The target is a response regulator receiver domain-containing protein from Pseudomonadaceae, possibly shown as a single domain: MNKILLIDDDEDILVELQESMMLLGFVCRCASNAKLALIELDRNPDIALIISDLRMPDQSGLRLLQILNERYTEGHRIPIIITSGHADMDDVITLFRNGAADFLPKPIHYEHLVEQLKRFFPEHQMG

The starting binder is a nanobody (VHH): EVQLVESGGGVVQPGGSLRLSCVASRIDVRYSGMAWYRQTPGNQRDWLATIISSGGTFYADSVKGRFTVSRDNAKNTVYLQMNSLRPEDTALYYCRDVNYGYWGQGTLVTVSS

This is the structural model for those sequences.
Amino acid sequence: MNKILLIDDDEDILVELQESMMLLGFVCRCASNAKLALIELDRNPDIALIISDLRMPDQSGLRLLQILNERYTEGHRIPIIITSGHADMDDVITLFRNGAADFLPKPIHYEHLVEQLKRFFPEHQMG
Amino acid sequence: EVQLVESGGGVVQPGGSLRLSCVASRIDVRYSGMAWYRQTPGNQRDWLATIISSGGTFYADSVKGRFTVSRDNAKNTVYLQMNSLRPEDTALYYCRDVNYGYWGQGTLVTVSS
Repeated sequence: MNKILLIDDDEDILVELQESMMLLGFVCRCASNAKLALIELDRNPDIALIISDLRMPDQSGLRLLQILNERYTEGHRIPIIITSGHADMDDVITLFRNGAADFLPKPIHYEHLVEQLKRFFPEHQMG
Repeated sequence: EVQLVESGGGVVQPGGSLRLSCVASRIDVRYSGMAWYRQTPGNQRDWLATIISSGGTFYADSVKGRFTVSRDNAKNTVYLQMNSLRPEDTALYYCRDVNYGYWGQGTLVTVSS
């Protein structure tokens, strides 16, 4: 079973997302900042998707994206979806320049989340 | 194993056009976004354009308005239409899947008079 890493400094958002993921049959790890996210990645080699907030106090989701884009080579990269409540088109272009797999504006609607998970895990039985 | 094969490169005069193709095997372009990069000798690969799985497209400032990325799901192929080519567009052009980071082998574009 593939794990999903959820990264957001808002604990309420993490709890809500984790509960939604569990109902869809996914195991999740959570991190409240980029440093903890990197520790989770080191400890959990079966993480297959990252969903990260763009803005965090210690490092942005953009900086995390850059670190992971450099860390993983061909075929070993983990897809990263960036979420944000406030992102303009220049922010979105920058995310894709740095290799983001997709962008999800907040609030994350359940139907949109399900559609994204189907794209990354087409063989997974939801719900 | 995933394979990405670029084609369509060649020699063209300034102001000319070329269409590059990237045919994917064992990865579905509907579910993995695709990006185009180019590289000149001694330099890093420069990002040019991305088409995401939902169909949205994004471009670097240097090519916006001249290059268009598109996708044919039935052929599992992504295209880069390059118009108004300039000598500085001379480079080795690569496609890359956005999810997992596989690279193609590249196709050479030369723009010279």

The site on the target comprises helical residues V92, I93, F96, R97, R119 and F120, strand residue D102, and the loop residues T73 to P79, G99 to A101 and P122. Numbering runs sequentially along each chain and follows no antibody scheme. All structures and all differences in binding are computed, not measured.

In the starting model, binder residues W47 (framework) and T50, I52 and F58 (CDR2) gather around target F96. Binder Y31 (CDR1) and S53 (CDR2) meet target R119, while CDR3 runs along the target's E74–P79 loop. Each candidate is compared with the parent sequence, meaning the best design up to that point.

## Candidate 1: Y102L

The Y102L variant is predicted to bind the target worse than the parent sequence. Binder Y102, in CDR3, lies against target E74 and G75, whereas the leucine variant cannot be placed on the target with confidence. A flat ring may cover the exposed backbone around a glycine better than a branched side chain does. Y102 is kept.

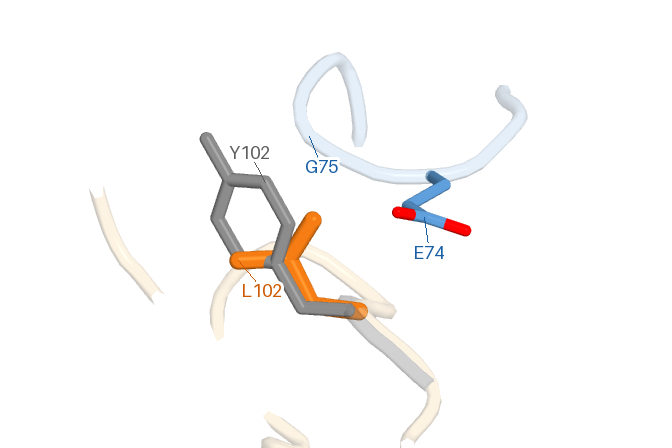
Y102L laid onto the parent's pose near target E74 and G75, with the old side chain in gray, the new one in orange and target residues in blue. In every panel, a dashed line is a polar contact in that particular model; the text counts only contacts that most of the models share.

## Candidate 2: Y100N

With Y100N, predicted binding drops. Binder Y100, in CDR3, forms a backbone-to-backbone hydrogen bond with target G75 and rests on P79. The asparagine variant yields no reliable complex. Asparagine has the same backbone groups, so the loss may reflect reduced side-chain packing or a shift in the loop's shape. The change is dropped.

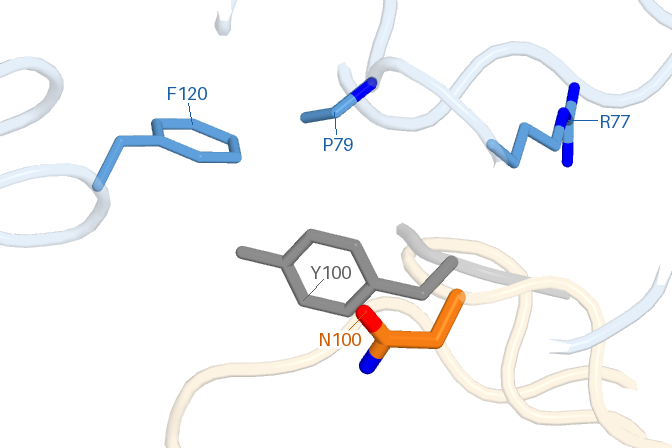
Y100N, with target R77, P79 and F120.

## Candidate 3: G101V

G101V is a predicted regression from the parent sequence. Binder G101, also in CDR3, only grazes target E74, G75 and R77, and with valine the binding mode becomes uncertain. A branched side chain may crowd the target loop or prevent a backbone conformation open to glycine. G101 stays.

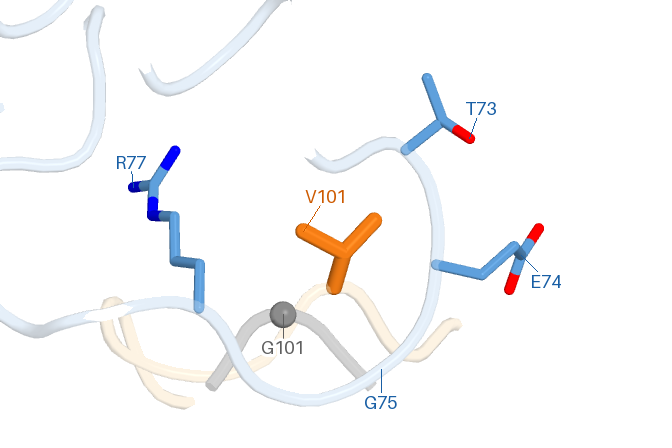
G101V, with target T73, E74, G75 and R77.

## Candidate 4: F58Y and Y100K

The variant carrying F58Y and Y100K is expected to bind the target far better. In CDR2, binder Y58 covers target M89, V92 and F96 just as phenylalanine does, retaining a ring against this hydrophobic patch. In CDR3, K100 gives up the tyrosine's contact with target P79, but keeps the backbone hydrogen bond to G75, adds one to H76 and leans on G75.

Closer pairing of the two backbones could explain the gain, although neither change is tested alone and the credit cannot be divided. Both enter the parent sequence.

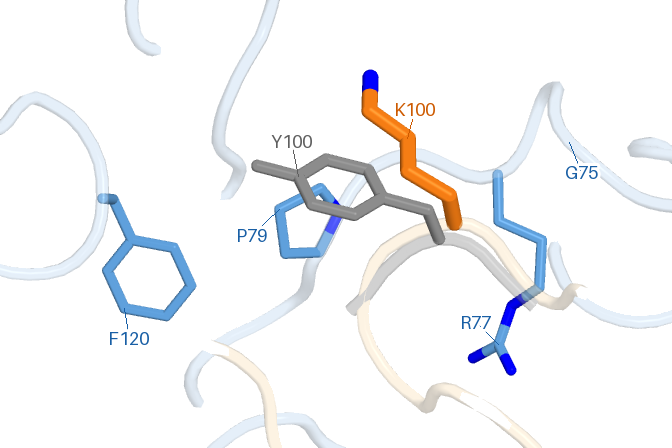
Y100K, with target G75, R77, P79 and F120.

## Candidate 5: K100G

Given K100G, modelled binding falls sharply. Binder K100 pairs with the backbone of target G75 and H76 and lies against G75, while the glycine variant has no dependable placement. Glycine can form such hydrogen bonds in principle, which suggests that the side chain contributes packing or steadies CDR3. K100 is retained.

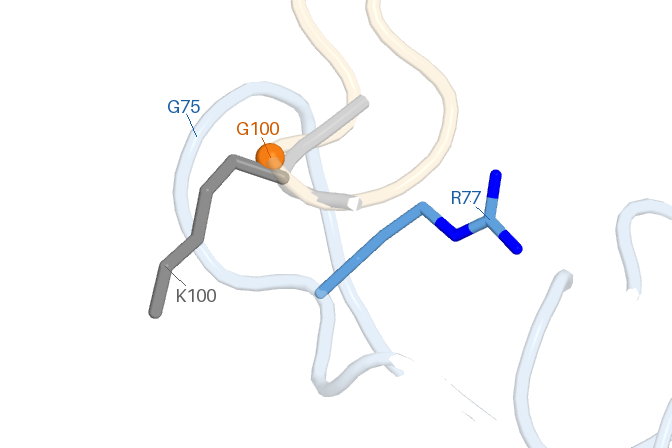
K100G laid onto the parent's pose, with target G75 and R77.

## Candidate 6: G101S

G101S is computed to be a large step back from the parent sequence. The light contact of binder G101 with target E74, G75 and R77 gives way to an unresolved binding mode. Serine is small and polar, so valine's bulk and hydrophobicity are unlikely to be the whole problem at this position. The change is discarded.

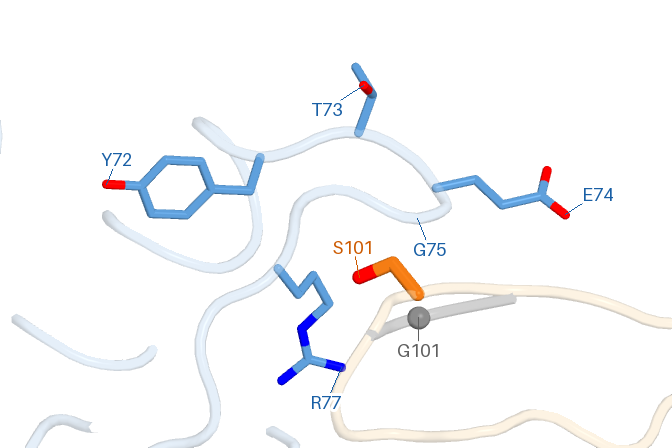
G101S laid onto the parent's pose, with target Y72, T73, E74, G75 and R77.

## Candidate 7: G101A

The G101A variant is predicted to bind far worse. Alanine adds only a methyl group where binder G101 skims target E74, G75 and R77, yet no trustworthy complex emerges. The position appears to need either the clearance or the backbone freedom of glycine, which remains in place.

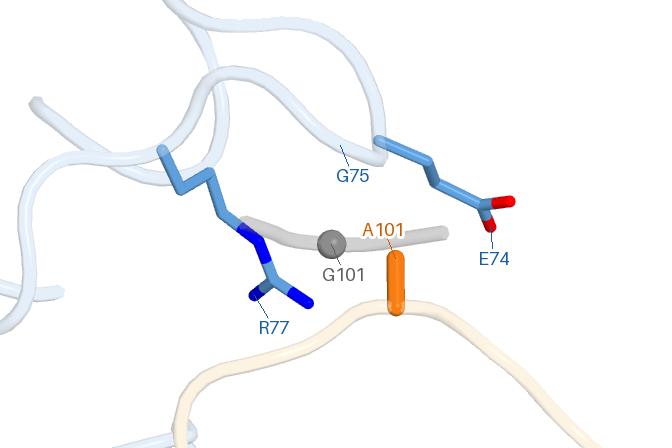
G101A, with target E74, G75 and R77.

## Candidate 8: Y31Q and K100R

With Y31Q and K100R together, predicted binding declines. In CDR1, binder Y31 rests on target R119, whereas Q31 touches P122 instead. R100 still lies against target G75 and bonds to its backbone, but lacks the bond that lysine makes to H76. Binder Y58 also loses contact with target M89.

Arginine preserves the positive charge, so charge at position 100 does not by itself secure the parent's result. Either change could be responsible, and neither is carried forward.

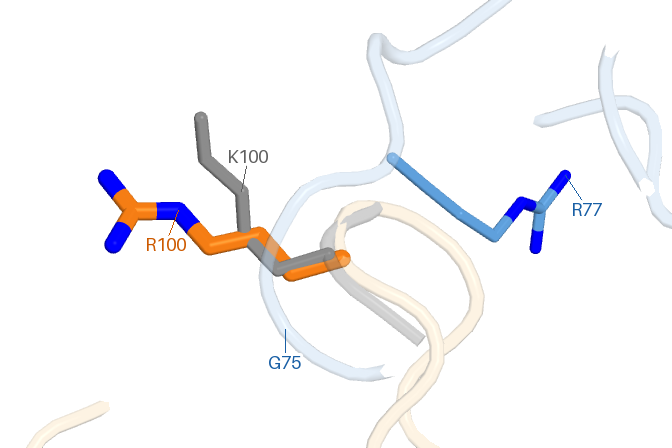
K100R, with target G75 and R77.

## Candidate 9: Y58L and K100N

The combination of Y58L and K100N is a large predicted regression. It removes the binder's ring from target M89, V92 and F96 and shortens the residue paired with target G75 and H76. No reliable placement remains. Asparagine at position 100 also fares poorly in candidate 2, so the result cannot be pinned on leucine. Both changes are dropped.

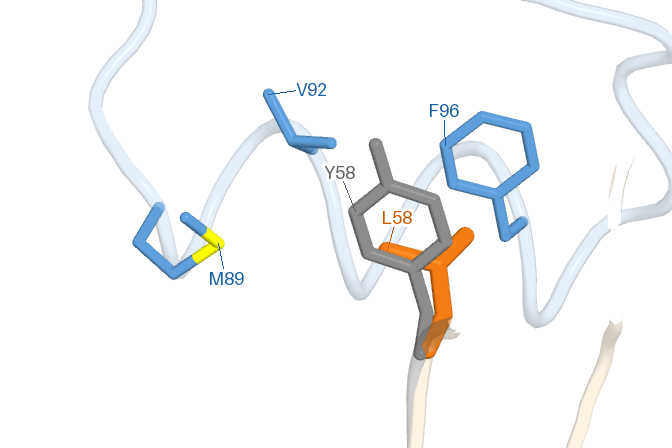
Y58L laid onto the parent's pose, with target M89, V92 and F96.

## Candidate 10: I52L

The I52L variant is expected to bind much worse. Binder residue 52, in CDR2, sits against target F96 as either isoleucine or leucine, so the contacts do not explain the loss. Leucine branches one carbon farther from the backbone, and that shape may fit less well beside the target's ring. The change is not kept.

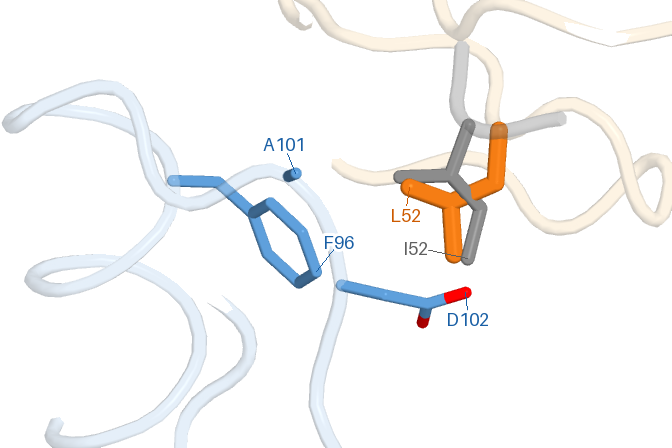
I52L, with target F96, A101 and D102.

## Candidate 11: G101I

Given G101I, computed binding drops steeply. A bulky side chain replaces the binder glycine that brushes target E74, G75 and R77, and the complex cannot be modelled with confidence. As with valine, serine and alanine, the likely difficulty is having any side chain here. G101 stays.

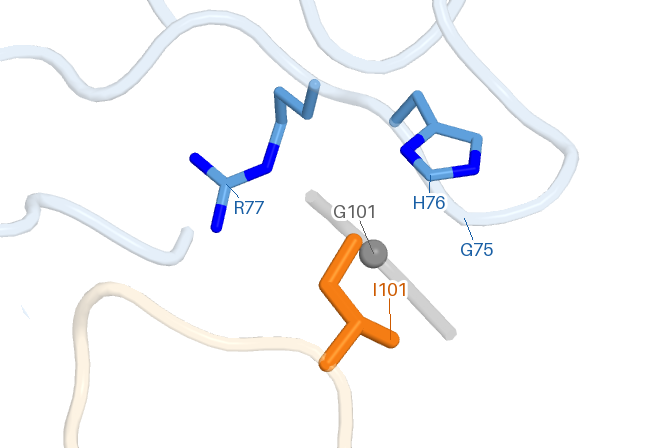
G101I, with target G75, H76 and R77.

## Candidate 12: Y31W

Y31W is predicted to fall short of the parent sequence. Binder W31 lies against target R119, as Y31 does. Aromatic rings generally pack well on arginine, but the larger ring gains no new partner, and the contacts give no clear reason for the decline. Y31 is retained.

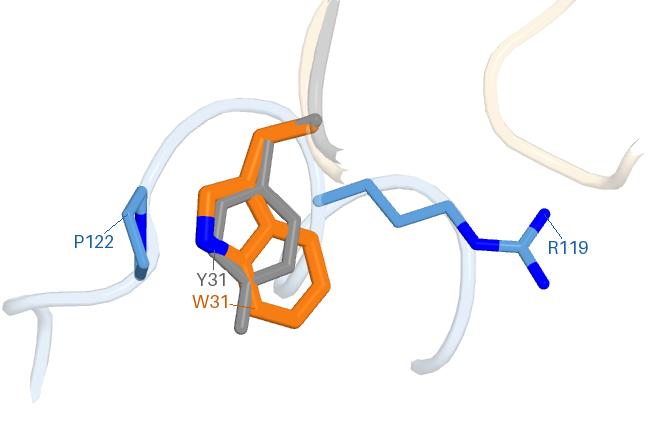
Y31W, with target R119 and P122.

## Candidate 13: I52V

The I52V variant is predicted to bind the target better. Binder V52 keeps isoleucine's contact with target F96 and also meets D102. Its neighbours S53 and S54 now settle against target R119, although Y58 loses contact with M89.

Valine retains branching next to the backbone and is one carbon smaller, which may let CDR2 sit closer to the target. That reading also fits the poor result with leucine. V52 joins the parent sequence.

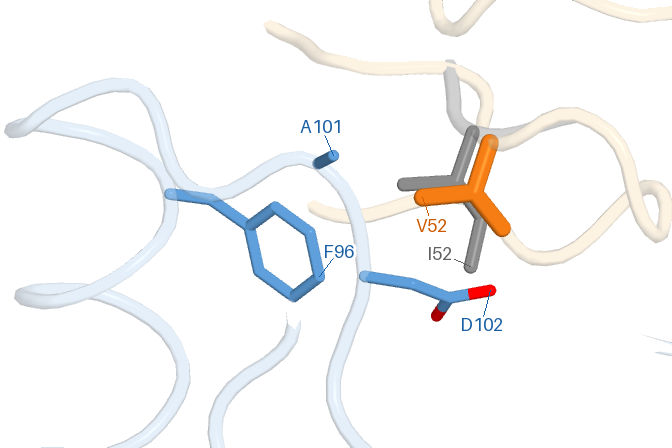
I52V, with target F96, A101 and D102.

## Candidate 14: Y58M

With Y58M, modelled binding falls markedly. Binder Y58 now covers target V92 and F96, and the methionine variant has no well-defined position on the target. Methionine is hydrophobic but flexible, suggesting that this patch favors the broad, rigid face of a ring. Y58 is kept.

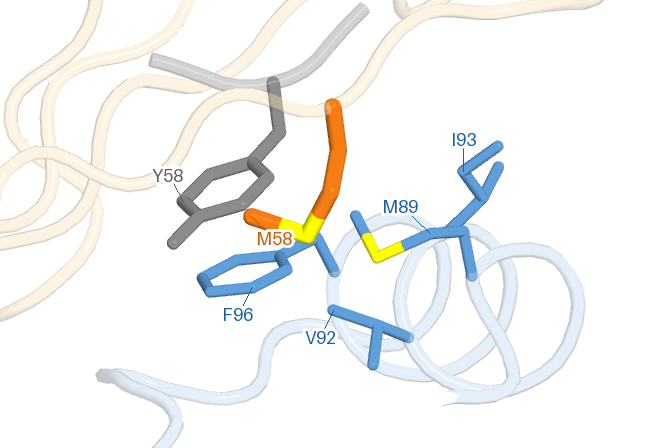
Y58M, with target M89, V92, I93 and F96.

## Candidate 15: N99M

N99M is computed to be a major setback relative to the parent sequence. Binder N99, in CDR3, touches target P79 and F120, while M99 retains only F120. The backbone hydrogen bond from binder K100 to target H76 disappears, as does the contact of framework W103 with target E74. Although methionine might seem suited to these nonpolar neighbours, its length may displace CDR3 from the target loop. N99 remains.

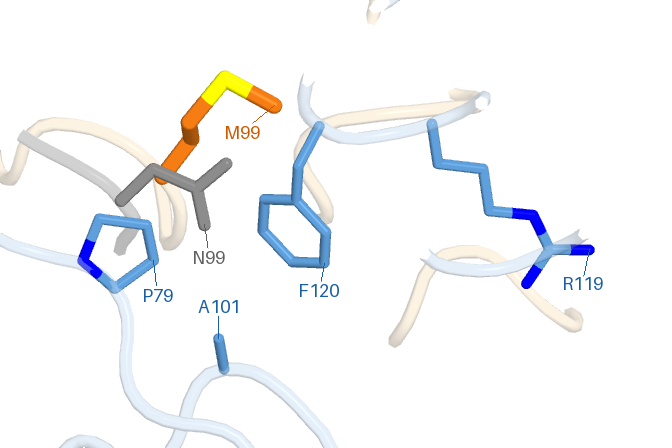
N99M, with target P79, A101, R119 and F120.

## Candidate 16: Y58E

The Y58E variant is expected to bind far worse. Glutamate replaces the binder ring that lies on target V92 and F96, and no credible complex is obtained. Beyond the loss of the ring, burying a negative charge against nonpolar side chains is probably costly. The change is discarded.

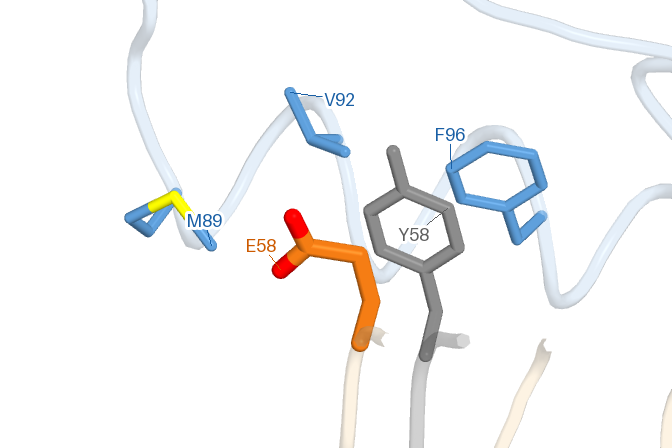
Y58E, with target M89, V92 and F96.

## Candidate 17: G33A

Given G33A, predicted binding rises. Binder G33, in CDR1, has no consistent contact with the target, whereas A33 rests against target A101. The methyl group plausibly fills a small nonpolar gap and may also stiffen the backbone. Binder K100 loses its hydrogen bond to target H76, so that bond is apparently not essential. A33 is adopted.

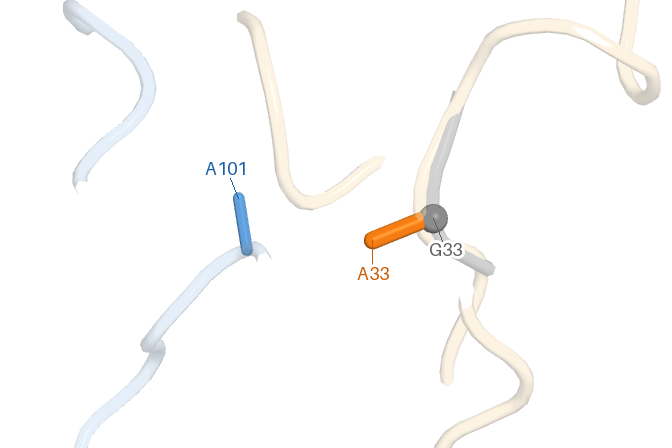
G33A, with target A101.

## The resulting design

The best design overall is candidate 17, which carries G33A, I52V, F58Y and Y100K: EVQLVESGGGVVQPGGSLRLSCVASRIDVRYSAMAWYRQTPGNQRDWLATIVSSGGTYYADSVKGRFTVSRDNAKNTVYLQMNSLRPEDTALYYCRDVNKGYWGQGTLVTVSS

Its interface is modelled with confidence, and it is predicted to bind far better than the starting nanobody.

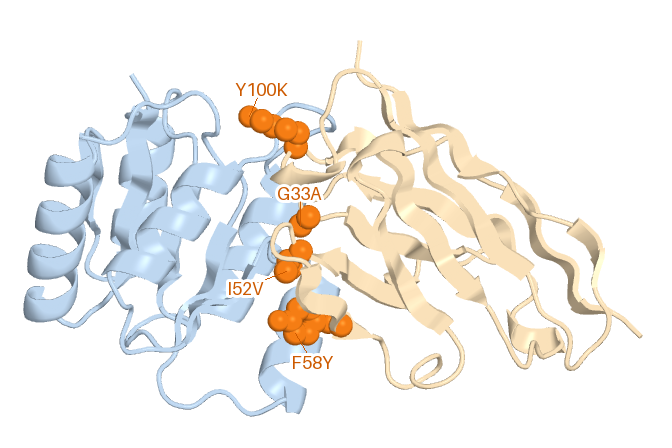
The whole final complex, with the target in pale blue, the binder in pale orange and the side chains that differ from the start as orange spheres.

## What the predictions favor

The predictions favor a closely fitted hydrophobic cluster around target F96, formed by binder W47, T50, V52 and Y58. W47 also reaches target I93 and R97, although neither it nor T50 is varied. Position 58 appears to need an aromatic ring over target V92 and F96, with methionine and glutamate both disfavored. Position 52 does best with compact valine and worst with leucine. At binder position 33, alanine is preferred to glycine against target A101.

Along the target loop, the models favor backbone pairing. Binder V98 bonds to target R77, K100 to G75 and R77, and W103 to E74. The preferred CDR3 has asparagine rather than methionine at 99 against target P79, lysine rather than a very short residue at 100, and tyrosine rather than leucine at 102 over target E74 and G75. Position 101 should stay glycine, since every replacement tried lowers predicted binding despite how little it touches the target. Binder R96 remains near the like-charged target R77, and the effect of relieving this is untested.

At target R119, the favored arrangement has binder S53 and S54 alongside Y31, which also reaches target P122 and is preferred to tryptophan. Overall, the predictions favor small adjustments of fit and argue against extra bulk at binder positions 31, 99 and 101, or the loss of a ring at 58 and 102.